# Minibinder against a DNA binding protein from unclassified Caudoviricetes

Target sequence: MAQKHTPTKAGNNLNQMRIMAGHTQQSLADAAGVSQKTISAIETGRIPFPTIQTAFSLAQALDCEPDDFMEFTFKKKPKTSTKLSSLKKKLSK

Starting binder: PSEAQLVYEYLLSQGDPKIVAKYVNDFYISYQPYSHKKRNGLPVSDKDFQNELLKIAKEMKKEIPSKELRLNIAYFFYDYFDDNFKVLIDYFQ

Computed backbone of the complex, before any changes:
Amino acid sequence: MAQKHTPTKAGNNLNQMRIMAGHTQQSLADAAGVSQKTISAIETGRIPFPTIQTAFSLAQALDCEPDDFMEFTFKKKPKTSTKLSSLKKKLSK
Amino acid sequence: PSEAQLVYEYLLSQGDPKIVAKYVNDFYISYQPYSHKKRNGLPVSDKDFQNELLKIAKEMKKEIPSKELRLNIAYFFYDYFDDNFKVLIDYFQ
């Protein structure tokens, strides 16, 4: 909040979920395999859109969905893609 | 990990993970401002967004020669993120 940045869904949600999970920025960084500076930058809005890898890593560490941080909601029932549907079957074993 | 994360990790395994990650992230980052505006009722242009996607796709075609991998990436975004990503399927088909 000390710097002028546009508030983001990712930053607001990350801050709330981190505190609710009992994490400091550093302990979440350790659990997610990212830097504490990255978490601080996301939370303050300095990084308005984290990389997809960072979003996945934070979601896994917080036991939440990746779209809780993203500026979208995953399609709840993806449209059929014959090839990708086959990949999903392989992956969900 | 979420289904989307598993598909993403599969895509990384299908090519050079550094190059695949770069383009997946480029599409993801391009989508975030569009989705933010749309979710908040701000003016958006699907055509302008589609044109941004095609610019990235044009560069991706140079660095990912596998048509199958390019289509799998396109379907990842079409299936999980937004219908506008159909332009990638059409372009790489």

All structures and outcomes here are computed predictions, not measurements of binding.

## Around target Phe74 and Glu71

The first step makes Glu3Arg and Tyr80Arg in the starting binder, which serves as the reference until another design beats it. Glu3 forms a salt bridge with target Lys88, while Tyr80 rests against target Phe74 and Lys88 and hydrogen bonds to Lys75, backbone to backbone. The binder bearing both mutations is predicted to perform like the reference, which stays. Arg3 finds no lasting partner and Arg80 keeps only the backbone bond, so the lost side-chain contacts seem dispensable here.

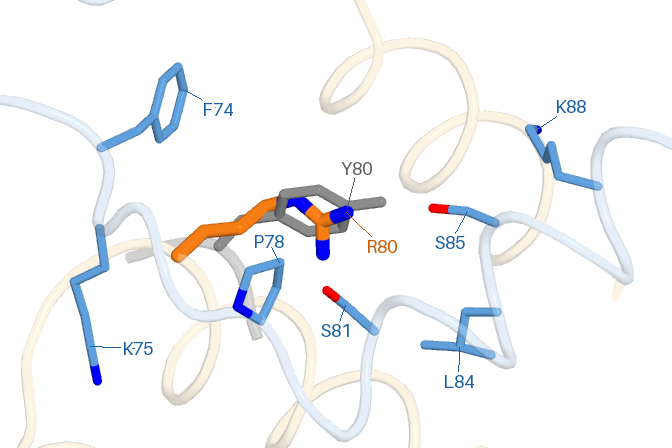
Tyr80Arg near target Phe74, Lys75 and Lys88, with the old side chain in gray, the new one in orange and target residues in blue. Each close-up shows one of several predicted models, with close polar atoms joined by dashes; some don't hold up in repeat predictions, and the text doesn't count them.

Next, His36Arg replaces a helix 2 histidine that hydrogen bonds to target Glu71. The predicted effect on binding is neutral, and the mutation is set aside. Arg36 only grazes target Phe49 and Glu71. Binder Arg39 gains a salt bridge to Glu71 but leaves target Phe72, so gains and losses may cancel.

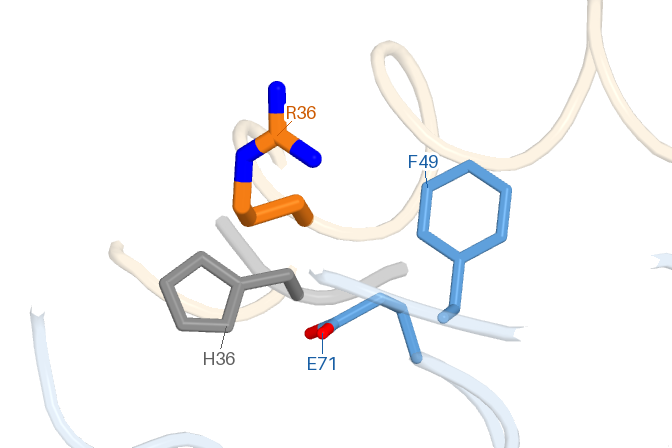
His36Arg beside target Phe49 and Glu71.

Arg39Lys and Tyr80Trp follow. Arg39 touches target Phe72 and lies near the like-charged Lys9, and Tyr80 meets target Phe74, Lys75 and Lys88. Assessed in the model, the binder matches the reference, and neither mutation is kept. Lys39 loses Phe72 and remains near Lys9. Trp80 retains Phe74 and the backbone bond to Lys75, suggesting room for another large aromatic.

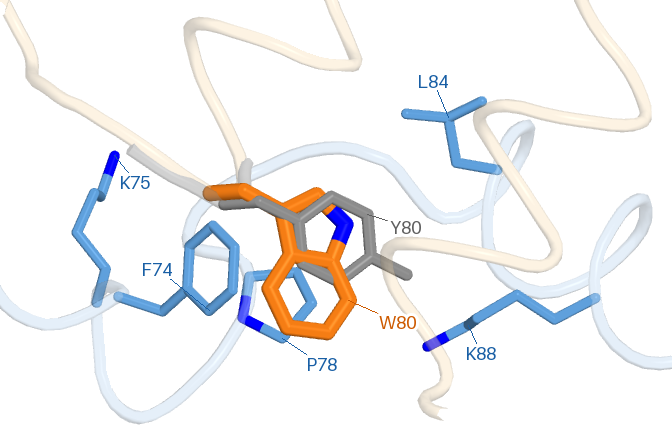
Tyr80Trp with target Phe74, Lys75 and Lys88.

## The target's C-terminal helix

Asn72Asp changes a helix 4 residue that only brushes target Lys83 and Leu87. The binder bearing it is predicted to perform like the reference, which is unchanged. Asp72 forms a salt bridge with target Lys90, but an exposed charge pair may gain little over the same charges in water.

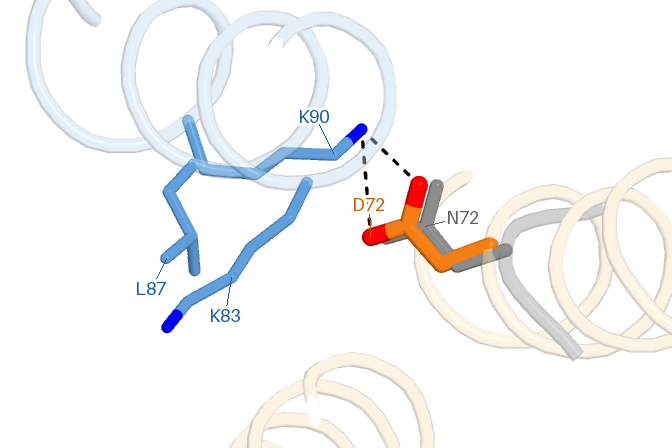
Asn72Asp near target Lys83, Leu87 and Lys90.

Asn72Val replaces the same loosely engaged asparagine. Its predicted effect on binding is favorable, and this design becomes the reference. Val72 nestles against target Leu87 and Leu91, and binder Val7 also reaches Leu87, although binder Glu3 loses its salt bridge to Lys88. The leucine face of this helix probably suits a nonpolar partner better than either polar residue.

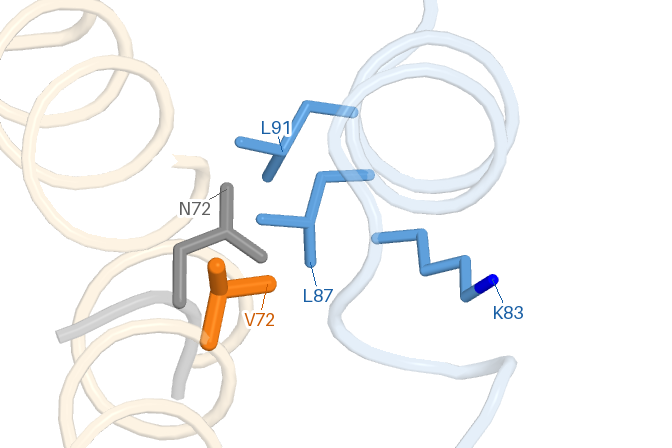
Asn72Val with target Lys83, Leu87 and Leu91.

The next step pairs Tyr10Met with Asp79Phe. Tyr10, in helix 1, spans target Leu84, Leu87, Lys88 and Leu91, while Asp79 touches target Lys79 and hydrogen bonds to Thr82. Assessed computationally, the binder falls far below the reference and is dropped. The model cannot place it reliably on the target. Losing a broad aromatic surface or putting a ring among polar residues could each be responsible.

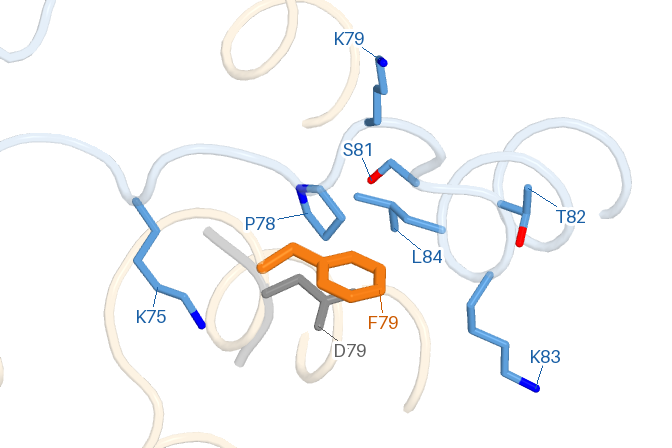
Asp79Phe near target Lys79, Thr82 and Lys83.

## Target Glu71

His36Arg is tried again, now with Val72 present, replacing the histidine that hydrogen bonds to target Glu71. The binder bearing it is predicted to outperform the reference and takes its place. Arg36 lies against target Phe49 and Glu71, and binder Arg39 no longer sits near the like-charged target Lys9. A long, positive side chain plausibly suits the glutamate, but the earlier neutral result shows that the benefit depends on the rest of the design.

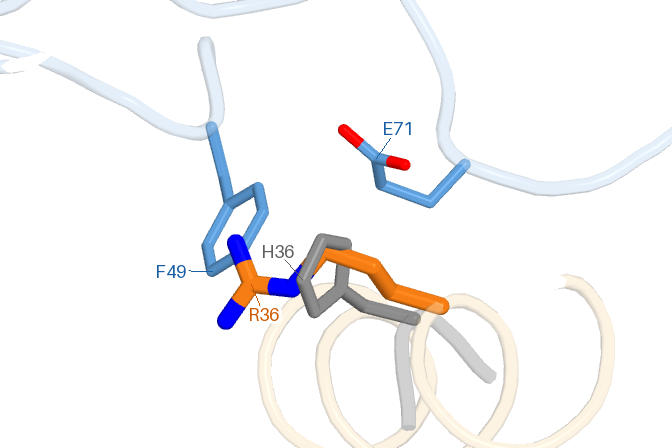
His36Arg in the Val72 binder, beside target Phe49 and Glu71.

## The target surfaces facing helix 1

Gln5Glu alters a residue that rests on target Phe56 and hydrogen bonds to Gln60. The predicted effect on binding is detrimental, so Gln5 stays. Glu5 keeps both interactions, leaving the contact pattern little help as an explanation. Holding a charge beside the phenylalanine ring may cost more than holding a neutral amide there.

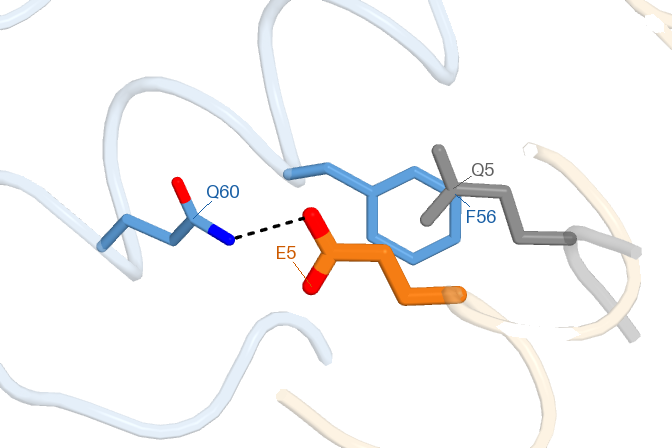
Gln5Glu with target Phe56 and Gln60.

Val7Ile enlarges a side chain in only light contact with target Thr82 and Leu84. Assessed in the model, the binder underperforms the reference, and the valine is retained. Ile7 reaches target Leu87 and Lys88, and further contacts appear nearby. These gains do not explain the decline, though the extra bulk may shift the target helix unfavorably.

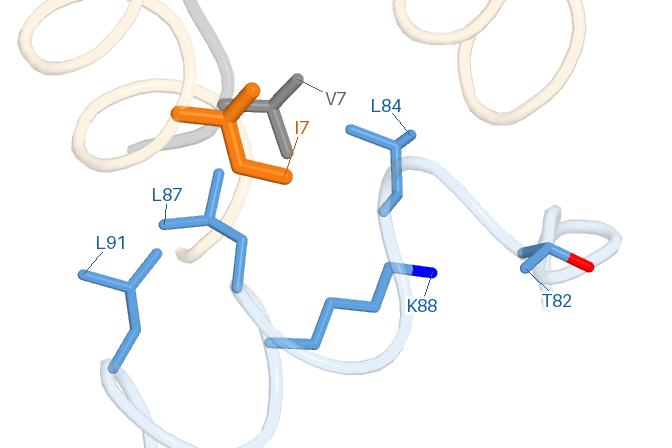
Val7Ile near target Leu84, Leu87 and Lys88.

## Target Phe49 to Phe56 and the Phe74 loop

Asn25Arg comes with Tyr80Ser. Asn25, in helix 2, touches target Thr51 and hydrogen bonds to the Ile52 backbone, while Tyr80 sits against target Phe74 and Pro78 and holds the Lys75 backbone. The binder bearing both is predicted to fall far short of the reference and is discarded. No dependable binding arrangement emerges. Arginine may be too long for the backbone bond at 25, or serine too small to cover Phe74.

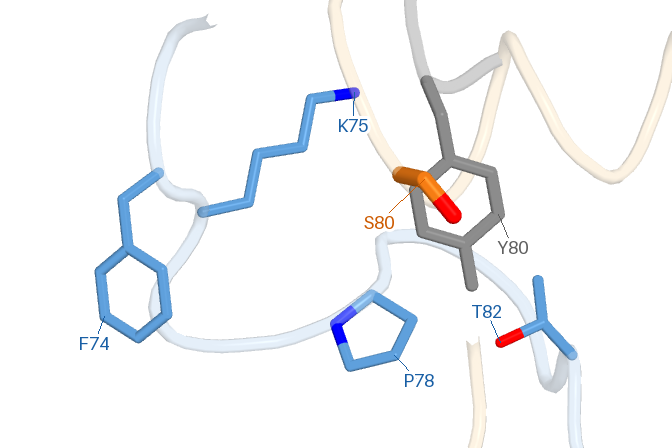
Tyr80Ser near target Phe74, Lys75 and Pro78.

Leu12Ser and Ile29Phe replace residues that respectively skim target Gln53 and lean on target Phe49. Their predicted effect on binding is detrimental, and neither is kept. Ser12 has no stable target contact. Phe29 touches target Phe49 and Thr51, but binder Pro33 and Arg36 lose Phe49. The ring may crowd out its neighbors, or serine may weaken helix 1.

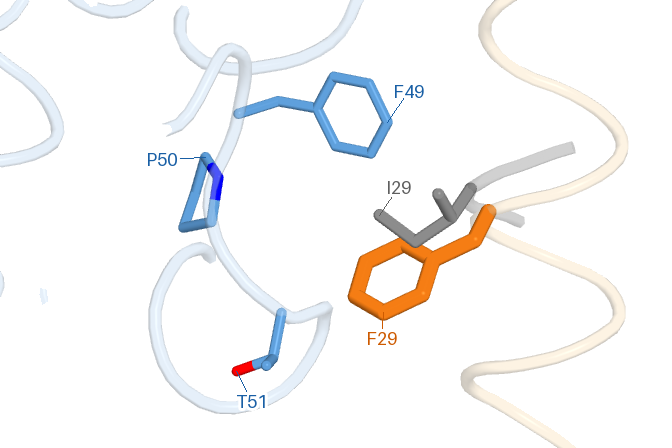
Ile29Phe with target Phe49, Pro50 and Thr51.

Ala4Met and Tyr28His come next. Ala4 touches target Phe74, and Tyr28 lies across target Thr51, Ile52, Met70 and Phe72. Assessed computationally, the binder does far worse than the reference, which stands. Met4 meets Phe56 instead of Phe74, and His28 hydrogen bonds to the target Pro50 backbone but loses Phe72. Either lost phenylalanine contact could matter, since both belong to a largely nonpolar surface.

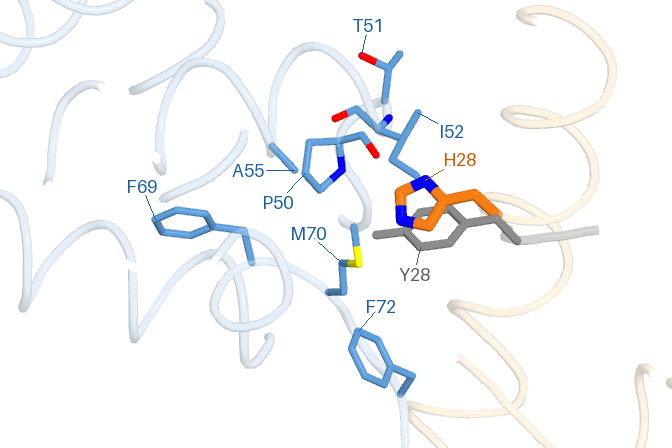
Tyr28His among target Pro50, Thr51, Ile52, Met70 and Phe72.

Gln5Ile is paired with Tyr80Asn. Gln5 contacts target Phe56 and hydrogen bonds to Gln60, and Tyr80 meets target Phe74, Lys75 and Pro78. The binder bearing them is predicted to underperform the reference by a wide margin and is not retained. Ile5 touches Phe56 and Pro66 but cannot bond to Gln60. Asn80 keeps Phe74 and the backbone bond but loses Pro78. Both small polar replacements at 80 occur in poor designs, hinting that size matters, though neither is tested alone.

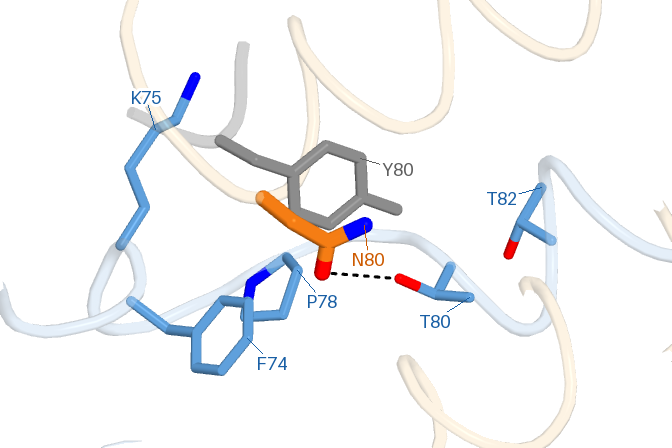
Tyr80Asn near target Phe74, Lys75 and Pro78.

## Target Phe49, Glu71 and the C-terminal segment

Gln32Asn and Asp79Glu shorten one side chain and lengthen another. Gln32 touches target Phe49, Glu71 and Phe72 and hydrogen bonds to the Glu71 backbone, while Asp79 hydrogen bonds to target Ser81 and Thr82. The predicted effect on binding is favorable, and both enter the reference. Asn32 keeps the same partners, and binder Tyr28 gains target Phe49 and Pro50, including a bond to the Pro50 backbone. Glu79 forms a salt bridge with target Lys83. A closer fit of helix 2 or the new charge pair could account for the gain.

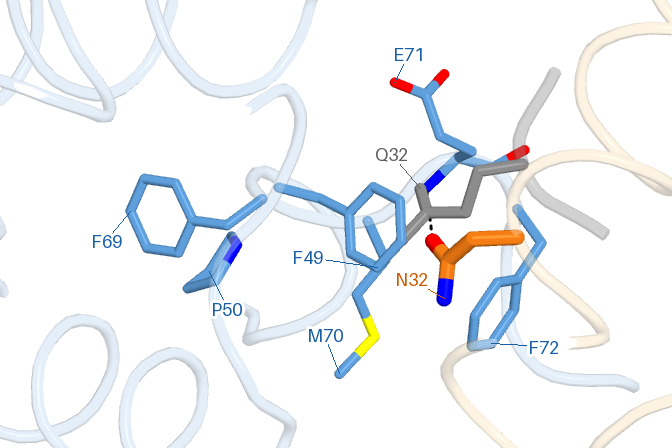
Gln32Asn with target Phe49, Glu71 and Phe72.

Val72Asn restores the starting residue where valine now touches target Leu87, Lys90 and Leu91. Assessed in the model, the binder drops far below the reference, so Val72 stays. Asn72 holds only Leu87, and binder Val7 and Gln14 lose target Leu87 and Leu91, respectively. This single mutation supports the inference that a nonpolar side chain at 72 helps seat the target helix.

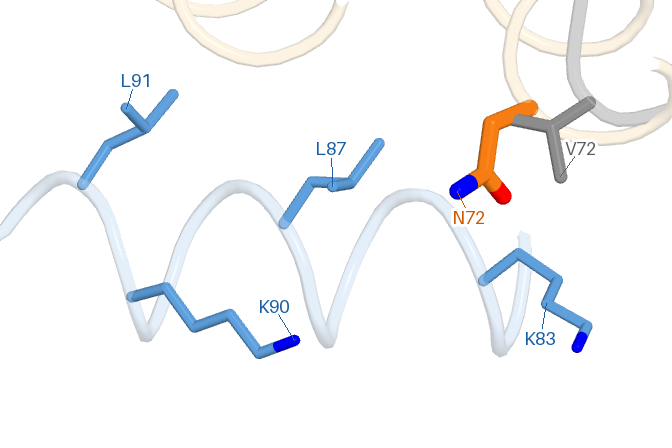
Val72Asn with target Leu87, Lys90 and Leu91.

Pro33Ile is combined with Glu79Asp. Pro33, within helix 2, touches target Phe49, and Glu79 makes the salt bridge to target Lys83. The binder bearing both is predicted to outperform the reference and replaces it. Ile33 only grazes Phe49, Asp79 meets target Lys79 and Thr80, and binder Arg36 gains a salt bridge to target Glu71. Removing a proline may steady helix 2, although the two mutations are not separated. The Lys83 salt bridge appears unnecessary.

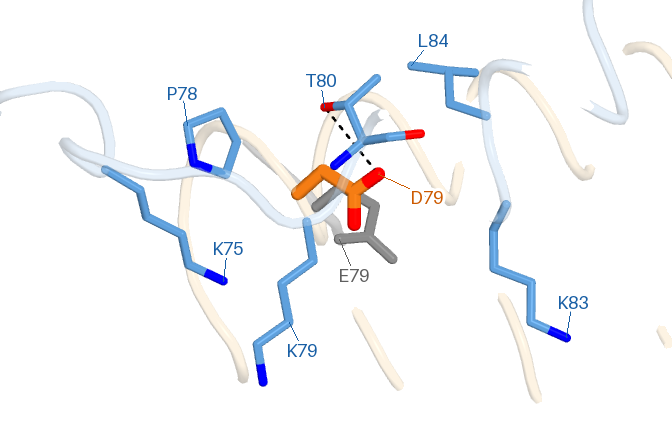
Glu79Asp near target Lys79, Thr80 and Lys83.

## The full interface

The best design carries Gln32Asn, Pro33Ile, His36Arg and Asn72Val. It is predicted to bind far better than the starting binder, with a confidently modelled interface.

Final binder: PSEAQLVYEYLLSQGDPKIVAKYVNDFYISYNIYSRKKRNGLPVSDKDFQNELLKIAKEMKKEIPSKELRLVIAYFFYDYFDDNFKVLIDYFQ

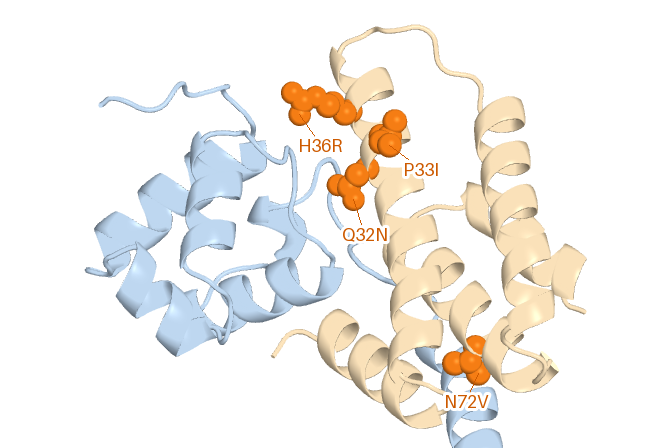
The final complex, with the target in pale blue, the binder in pale orange and side chains that differ from the start as orange spheres.

The predictions favor a compact nonpolar side chain at binder position 72, against target Leu84, Leu87 and Leu91. Valine there is the best-supported choice, since introducing it helps and reverting it hurts greatly. With valine in place, they also favor arginine at 36, which joins binder Arg39 in pairing with target Glu71. Position 5 prefers neutral glutamine beside target Phe56 and Gln60, and position 7 prefers valine to isoleucine.

Aromatic residues carry much of the remaining modelled interface. Binder Tyr8 covers target Ile52 and Phe56, Tyr28 spans Phe49 to Ile52 along with Met70 and Phe72, and Tyr80 and Phe81 meet Phe74. Short amides at binder positions 25 and 32 bond to the target backbone at Ile52 and Glu71. Asn32 and Ile33 belong to favored designs, as does an acidic residue at 79, but their support comes only from paired mutations.

The predictions argue against a polar residue at binder position 72, a negative charge at 5 and added bulk at 7. Less certainly, they discourage small polar residues at 80, larger ones at 4, 25 and 29, serine at 12, an aromatic at 79, and replacing Tyr10 or Tyr28. An added contact or salt bridge does not by itself mean better predicted binding to this target.